Our target is a DUF2384 domain-containing protein from the Alteromonas/Salinimonas group. The site is a mostly helical surface that mixes aromatic, aliphatic and charged side chains, and we approach it with a three-helix minibinder of 68 residues.

Here is the target: MILANNPPAVVMKAFTWAYEELGLTSTEAAQILGISERGLRETALVGFEVASVESELQISFIKMYHLLYAMSDGDNDALLDWFNHYNPHLDVVPKQACTNLPGICYVSDYLQSLQSEPATPVPSMVTNSPLEQNEPEMVAR

And here is the starting binder: SDLEEELEALVEELVKEKPGPSNLFEVFIAVFEIIDENEDRISEAERKKLIKKMQKLILKLIKKLRAQ

The predicted pose of the binder on its target:
Amino acid sequence: MILANNPPAVVMKAFTWAYEELGLTSTEAAQILGISERGLRETALVGFEVASVESELQISFIKMYHLLYAMSDGDNDALLDWFNHYNPHLDVVPKQACTNLPGICYVSDYLQSLQSEPATPVPSMVTNSPLEQNEPEMVAR
Amino acid sequence: SDLEEELEALVEELVKEKPGPSNLFEVFIAVFEIIDENEDRISEAERKKLIKKMQKLILKLIKKLRAQ
């Protein structure tokens, strides 16, 4: 059964897994939360209060990691390669963007846009912008 | 192990109950809750292996359900 407000200690464990799997140091993770590395270490078993700034940052970061994991089909090497290299669609290195809540949300929104597309039916290649598509067969273009 | 089997059953139940992609976060949190409750009974290597196995299982099940 999933808890309605996600227990703080559990969120902390999930956050730790996510940032370690993304290759972040504890120093970098603490910077994301806006706390010292000692502060991160001292809260490792307890976490942060529900709806705190830190908890919301943790949840947003975990969700971003989750979307990246799914996009990478669970391939950790592909996940790390994507996270650590410049992305021209985002115009940033995703790791560098994910140092604050707006950056995490920016990356997360992009990843979600990639994964909300269903299997493409043939008509979905019809473009609303000819600049982005090969010349599909059109009756009256 | 008994813990691994418990986690597999939980994952299958939760993914079946809410098969949408937004469910991934909630299922992962449930996995961490169970593992946290049993952290003193497993090594860190075993913990990491279980988490990785559950992540792959969650993704596999969601993809299977979305393909139906």
């Amino acid at each position: 059964m999933i808890l309605a407000n996600n227990p703080p200690a559990v969120v902390m464990k999930a956050f730790t897994w996510a940032y370690e799997e993304l290759g972040l140091t504890s120093t970098e993770a603490a910077q994301i939360l806006g706390i010292s590395e000692r502060g991160l270490r001292e809260t490792a078993l307890v976490g942060f209060e529900v709806a705190s700034v830190e908890s919301e940052l943790q949840i947003s970061f975990i969700k971003m990691y989750h979307l990246l994991y799914a996009m990478s089909d669970g391939d950790n090497d592909a996940l790390l390669d994507w996270f650590n290299h410049y992305n021209p669609h985002l115009d940033v290195v995703p790791k560098q963007a994910c140092t604050n809540l707006p950056g995490i949300c920016y990356v997360s929104d992009y990843l979600q846009s990639l994964q909300s597309e269903p299997a493409t039916p043939v008509p979905s290649m019809v473009t609303n912008s000819p600049l982005e598509q090969n010349e599909p067969e059109m009756v009256a273009r | 192990s008994d813990l691994e089997e418990e986690l597999e059953a939980l994952v299958e139940e939760l993914v079946k109950e809410k098969p949408g992609p937004s469910n991934l976060f909630e299922v992962f949190i449930a996995v961490f809750e169970i593992i946290d409750e049993n952290e003193d009974r497993i090594s860190e290597a075993e913990r990491k292996k279980l988490i990785k196995k559950m992540q792959k299982l969650i993704l596999k099940l969601i993809k299977k359900l979305r393909a139906q």

All the structures and binding changes we discuss are a model's predictions for each variant, not measurements. Each variant is built on the best design so far, the template. Names such as W17 always denote target residues, while binder residues go by position.

## Variant 1

We begin with F to R at position 25, K to M at 52 and K to L at 56. The phenylalanine nestles among N6, I59, I62 and K63. Lysine 52 contacts W17 and pairs with E21, while lysine 56 grazes Y69 and G74.

Predicted affinity decreases sharply, and no reliable placement emerges. Putting a charge against two isoleucines is a plausible cause.

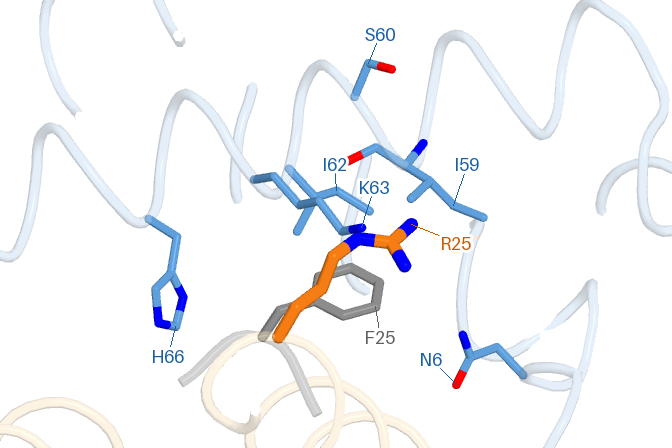
F to R at position 25, overlaid on the template's pose, with the old side chain gray, the new one orange and target residues including I59 and I62 blue. Throughout, dashed lines are the polar contacts of just the one model drawn; a bond that most other predictions lack is treated as absent in the text.

## Variant 2

Next come E to V at position 26, which brushes I2, and Q to V at 55, which hydrogen-bonds to W17 and Y65 and rests against Y69.

The variant underperforms in silico. Valine 26 skims L3, and valine 55 retains only Y69, so the missing hydrogen bonds may be responsible.

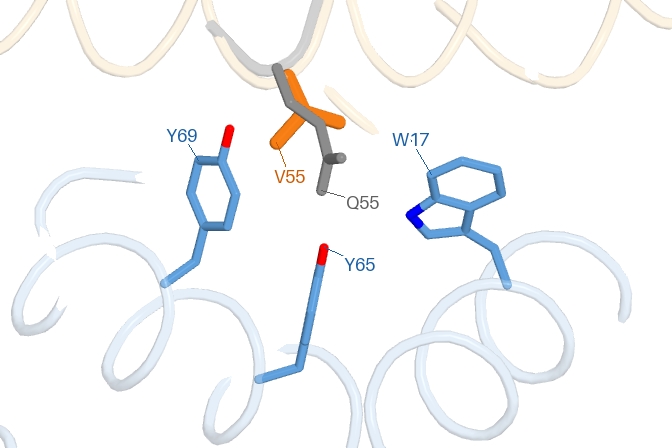
Q to V at position 55, beside W17, Y65 and Y69.

## Variant 3

Consider F to M at position 28, I to R at 29 and K to Y at 52. The phenylalanine contacts H66, the isoleucine grazes N6, V10 and A14, and the lysine meets W17 and E21.

This is computed to be strongly unfavorable. The binder's placement becomes uncertain, perhaps because arginine suits the nonpolar V10 and A14 poorly.

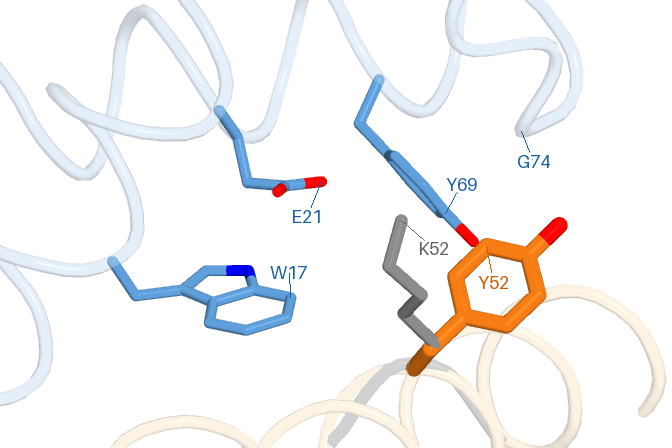
K to Y at position 52, overlaid on the template's pose near W17 and E21.

## Variant 4

Now take F to Y at position 32, Q to Y at 55 and K to L at 56. The phenylalanine covers K13, A14 and W17, the glutamine bonds to W17 and Y65, and the lysine skims Y69 and G74.

Predicted affinity is essentially unchanged, so the template stays. Tyrosine 32 covers V10, K13 and A14, and leucine 56 remains peripheral. Tyrosine 55 lies among W17, Y65, H66 and Y69, where a hydrogen bond to H66 may compensate for those lost.

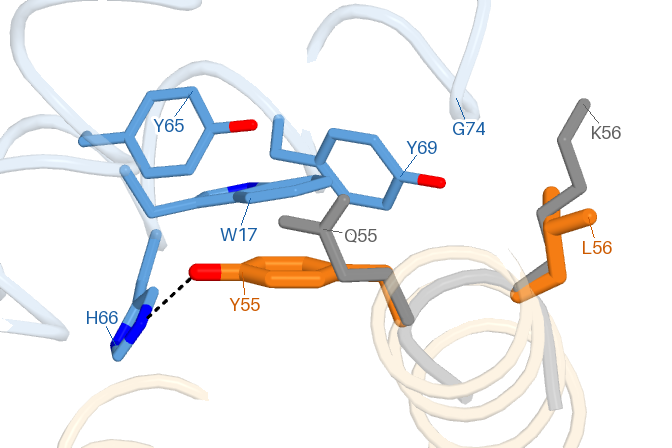
Q to Y at position 55 and K to L at 56, with W17, Y65, H66 and Y69.

## Variant 5

Here we have I to Q at position 29, A to K at 30 and K to S at 48. The isoleucine lightly touches N6, V10 and A14, the alanine brushes I2, and the lysine leans on W17.

The variant badly underperforms in silico, with no dependable pose. Added polarity beside hydrophobic residues could explain this.

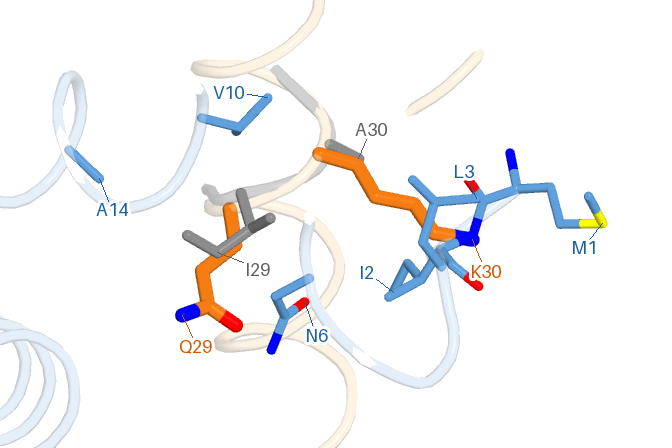
I to Q at position 29 and A to K at 30, overlaid on the template's pose near I2, V10 and A14.

## Variant 6

The edits K to I at position 52 and K to Y at 63 replace the salt-bridge partners of E21 and D73.

The computed effect is roughly neutral, and neither is kept. Isoleucine preserves the W17 contact, while tyrosine just reaches A70. Both bridges appear dispensable here.

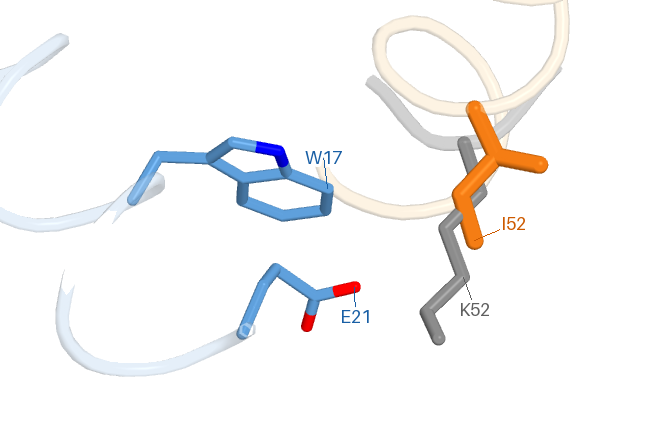
K to I at position 52, beside W17 and E21.

## Variant 7

We turn to A to L at position 30, near I2; I to M at 51, on W17; and L to Y at 59, against Y69, A70 and D73.

Predicted affinity decreases. Yet leucine 30 gains L3, the others keep their partners, and tyrosine adds a hydrogen bond to D73. The contacts do not explain the decline.

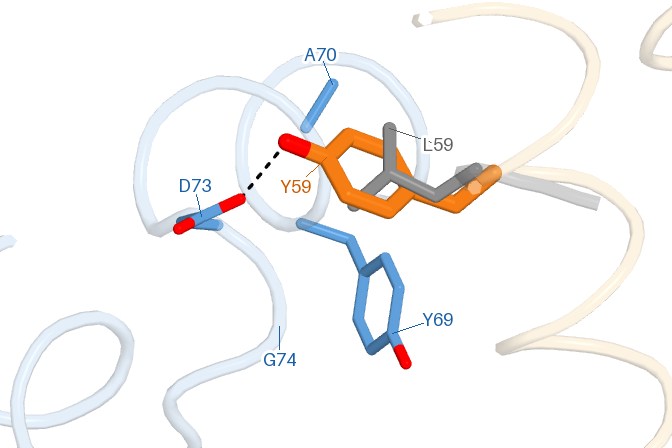
L to Y at position 59, with Y69, A70 and D73.

## Variant 8

What about E to D at position 33, which contacts V10, with K to A at 56, which grazes Y69 and G74?

Predicted binding holds about level, and the template stands. Aspartate still reaches V10 and alanine still skims Y69, so shortening them apparently sacrifices little.

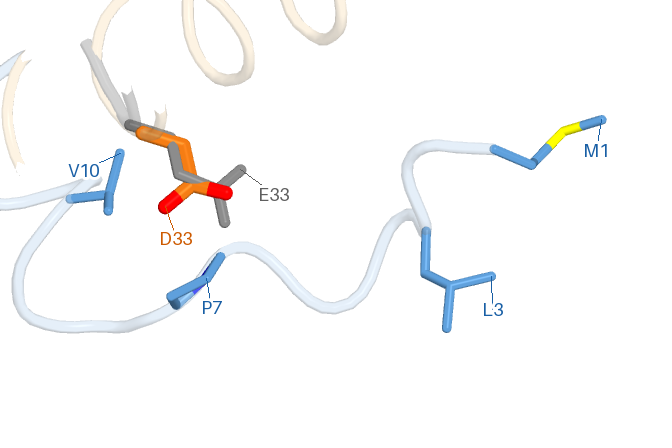
E to D at position 33, near P7 and V10.

## Variant 9

This variant combines F to T at position 28, F to V at 32 and Q to F at 55. The original rings cover H66, K13, A14 and W17, and the glutamine bonds to W17 and Y65.

It is computed to be highly unfavorable. Threonine keeps H66 and phenylalanine 55 joins the target's aromatic cluster, but valine reaches only V10, and positions 48 and 52 lose W17. Reduced bulk and lost hydrogen bonds may both contribute.

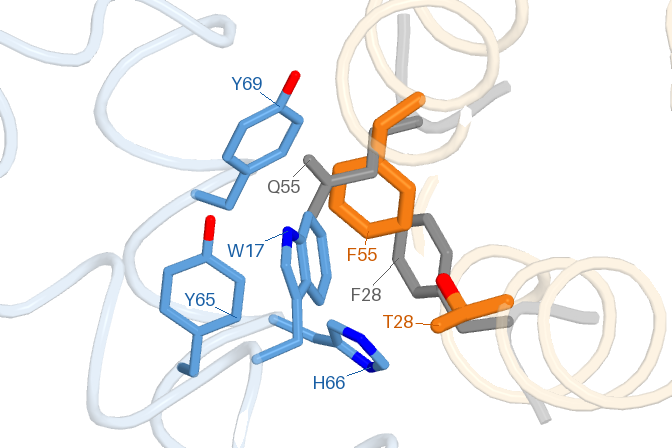
Q to F at position 55 and F to T at 28, with W17, Y65, H66 and Y69.

## Variant 10

Next are I to L at position 29, loosely touching N6, V10 and A14, and E to R at 33, resting on V10.

Predicted affinity increases, and both edits enter the template. Leucine settles against N6, and arginine spans P7 and V10. Positions 21 and 22 gain Q115 and Q112, while position 25 trades I59 for H66. The broader footprint probably helps, though we cannot credit either edit alone.

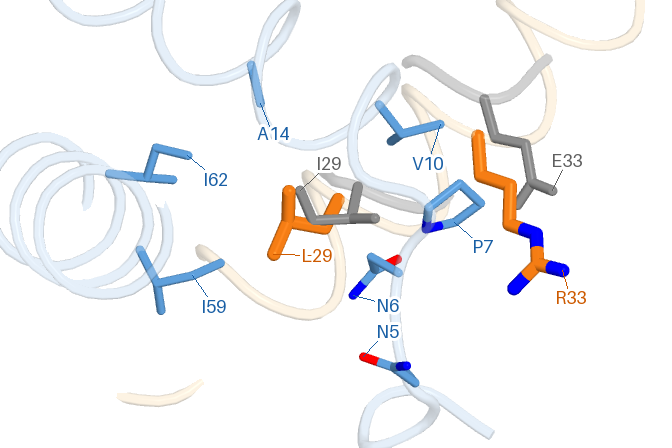
I to L at position 29 and E to R at 33, with N6, P7 and V10.

## Variant 11

Now come R to P at position 33, K to M at 56 and R to Y at 66. Arginine 33 spans P7 and V10, the lysine brushes Y69, and arginine 66 hydrogen-bonds to the Q115 backbone.

The combination underperforms in silico. Methionine gains G74 and a backbone hydrogen bond with Y69, but proline loses P7 and tyrosine finds no lasting partner. Proline may also distort the binder's second helix.

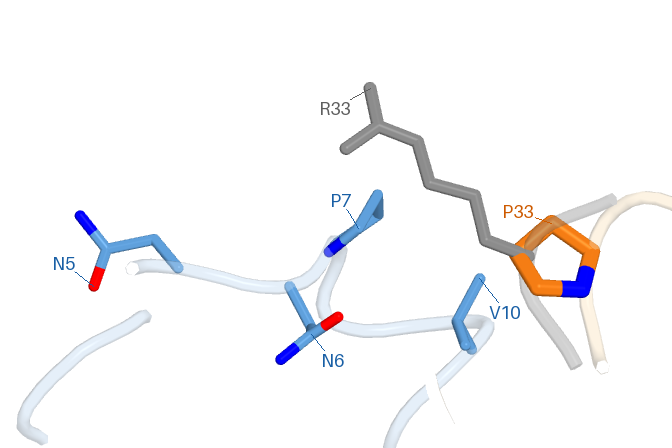
R to P at position 33, beside P7 and V10.

## Variant 12

Take F to Y at position 28, against A14, W17 and H66; I to K at 51, on W17; and K to R at 56, near Y69.

Predicted affinity decreases steeply. The binder shifts, with tyrosine hydrogen-bonding to the backbones of A14 and A18. Lysine keeps W17, arginine 56 disengages, and positions 22, 25 and 33 lose contacts. Accommodating the hydroxyl may pull the interface out of register.

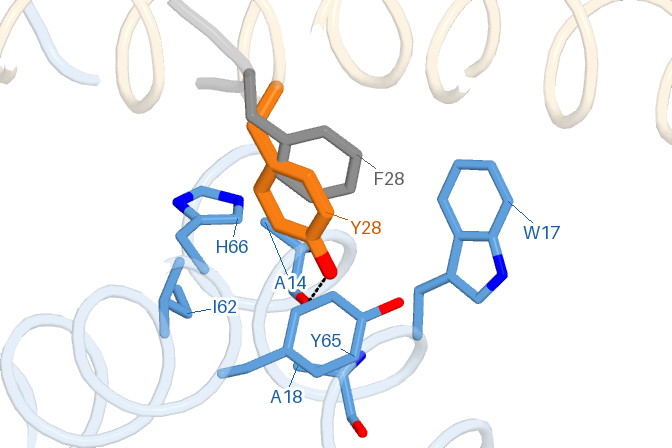
F to Y at position 28, with A14, W17, A18 and H66.

## Variant 13

Here the edits are P to V at position 21, on Q115; F to R at 25, against I62, K63 and H66; and E to L at 26, on I2 and L3.

They are computed to be very unfavorable, leaving no trustworthy pose. As in variant 1, we might suspect arginine 25, which faces hydrophobic surface and the positive K63.

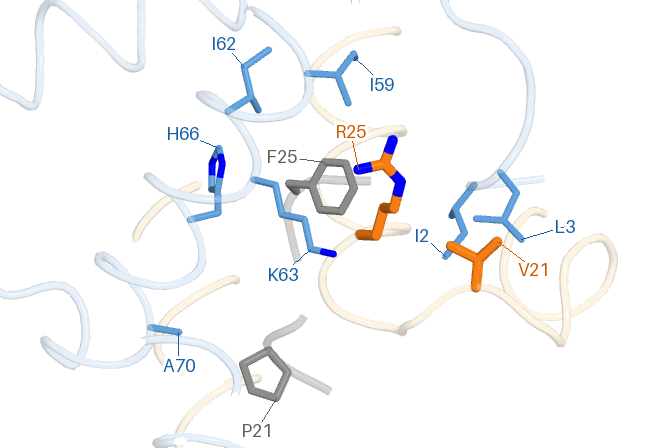
F to R at position 25 and P to V at 21, overlaid on the template's pose near I62, K63 and H66.

## Variant 14

We move to R to S at position 47, which grazes K13, and K to F at 48, which leans on W17.

The variant roughly matches the template in silico and is not retained. Serine has no stable partner, and phenylalanine keeps W17. Any benefit may be offset as position 36 loses packing against K13, and 55 against W17.

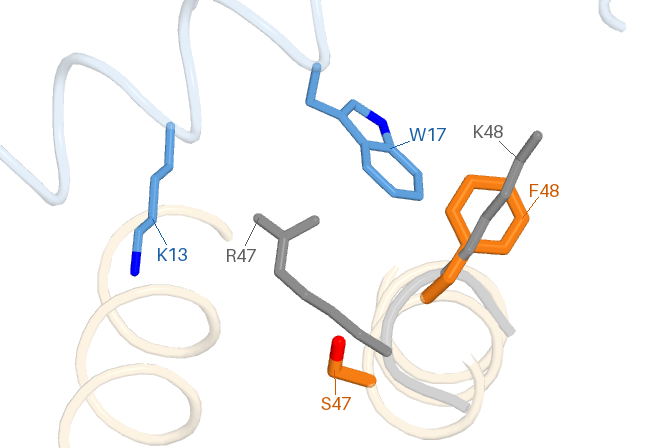
K to F at position 48 and R to S at 47, with K13 and W17.

## Variant 15

Consider S to E at position 22, L to M at 24 and K to I at 48, which touch Q112, H66 and W17 respectively.

This variant outperforms the template in silico and replaces it. All three partners remain, methionine adds Y69, and glutamine 55 gains a hydrogen bond to H66 while leaving W17. Methionine's reach and isoleucine's nonpolar surface may suit these rings, but their effects are not separated.

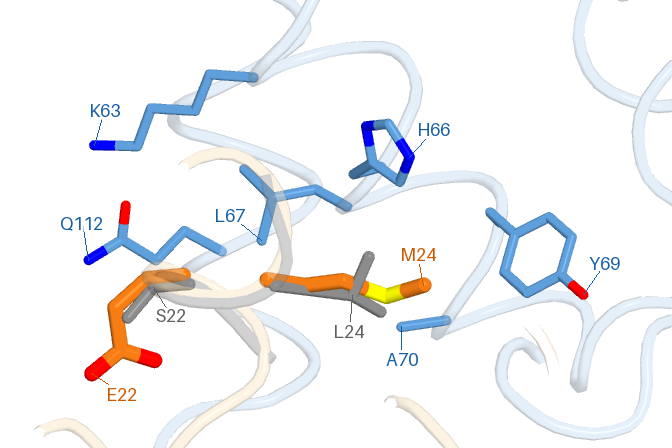
S to E at position 22 and L to M at 24, with H66, Y69 and Q112.

## Variant 16

Next we have E to R at position 5 and K to R at 49, neither in sustained contact with the target.

Predicted affinity hardly moves, and the template stays. Neither arginine engages the target, which probably explains why.

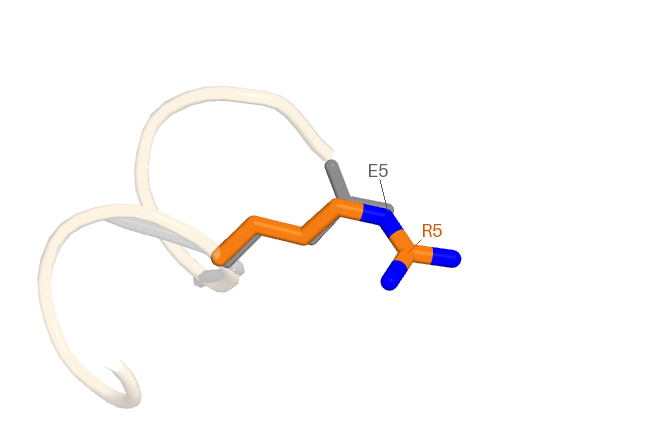
E to R at position 5, with no target residue close enough to draw.

## Variant 17

Now take L to V at position 29, Q to M at 55 and K to E at 63. The leucine touches N6, the glutamine bonds to Y65 and H66, and the lysine pairs with D73.

The set is computed to be markedly unfavorable. Valine keeps N6, but methionine contacts Y65, H66 and Y69 without hydrogen bonds, and glutamate approaches D73. Since variant 6 tolerates losing that salt bridge, repulsion and the missing bonds are likelier causes.

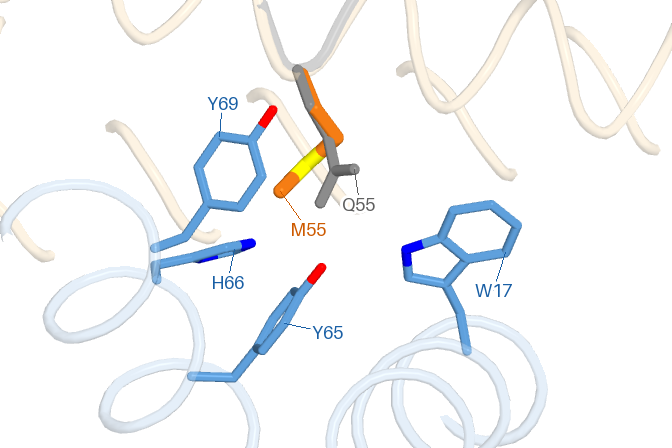
Q to M at position 55, beside Y65, H66 and Y69.

## Variant 18

This variant brings L to I at position 29, on N6; K to E at 52, on W17; and Q to F at 55, bonded to Y65 and H66.

Predicted affinity decreases greatly. Isoleucine moves to V10 and V11, glutamate keeps W17, and positions 21, 22 and 24 lose contacts. Phenylalanine touches the same rings as tyrosine 55 in variant 4 but lacks its hydrogen bond, suggesting that packing alone is insufficient.

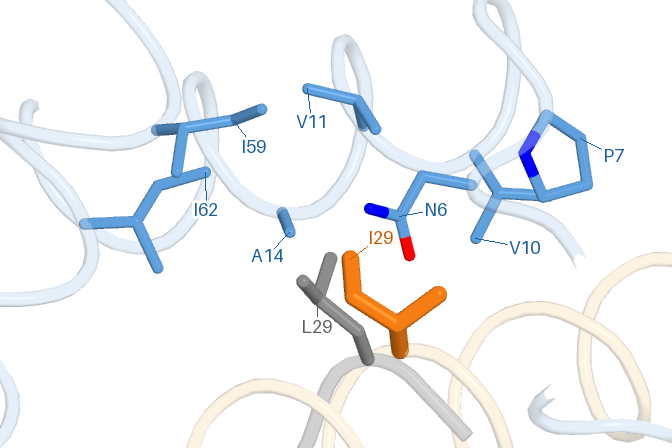
L to I at position 29, with N6, V10 and V11.

## What the target wants

Variant 15 is the overall best, with predicted binding far better than at the start. It carries S to E at position 22, L to M at 24, I to L at 29, E to R at 33 and K to I at 48.

Its sequence is: SDLEEELEALVEELVKEKPGPENMFEVFLAVFRIIDENEDRISEAERIKLIKKMQKLILKLIKKLRAQ

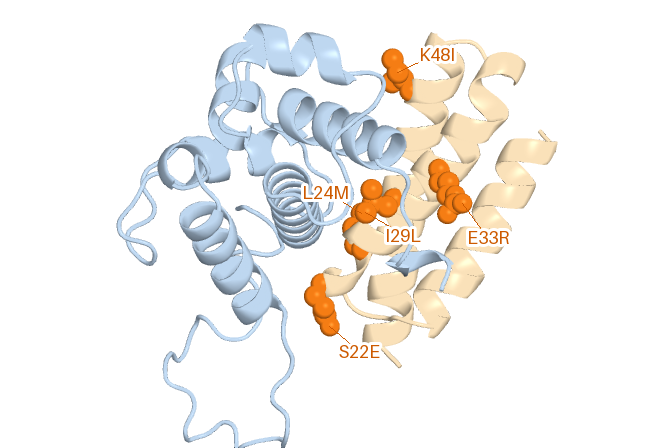
The final complex, with the target pale blue, the binder pale orange and side chains that differ from the start as orange spheres.

Because the edits come in groups, our lessons about single positions are inferences. On the binder's second helix, the predictions favor phenylalanines at 25, 28 and 32, covering the surface around I62, H66 and W17. Around these, they favor methionine at 24 reaching Y69, leucine at 29 against N6, and arginine at 33 across P7 and V10. Glutamate 22 contacts Q112, and the acidic residues at 36 and 39, never edited, pair with K13.

On the third helix, the predictions favor nonpolar surface against W17 at 48 and 51, leucine at 59, and a hydrogen-bonding side chain at 55, with glutamine retained and tyrosine apparently tolerated. They argue against arginine at 25, polar residues at 28 or 29, a small residue at 32, proline at 33, a purely hydrophobic residue at 55, and a negative charge at 63 facing D73.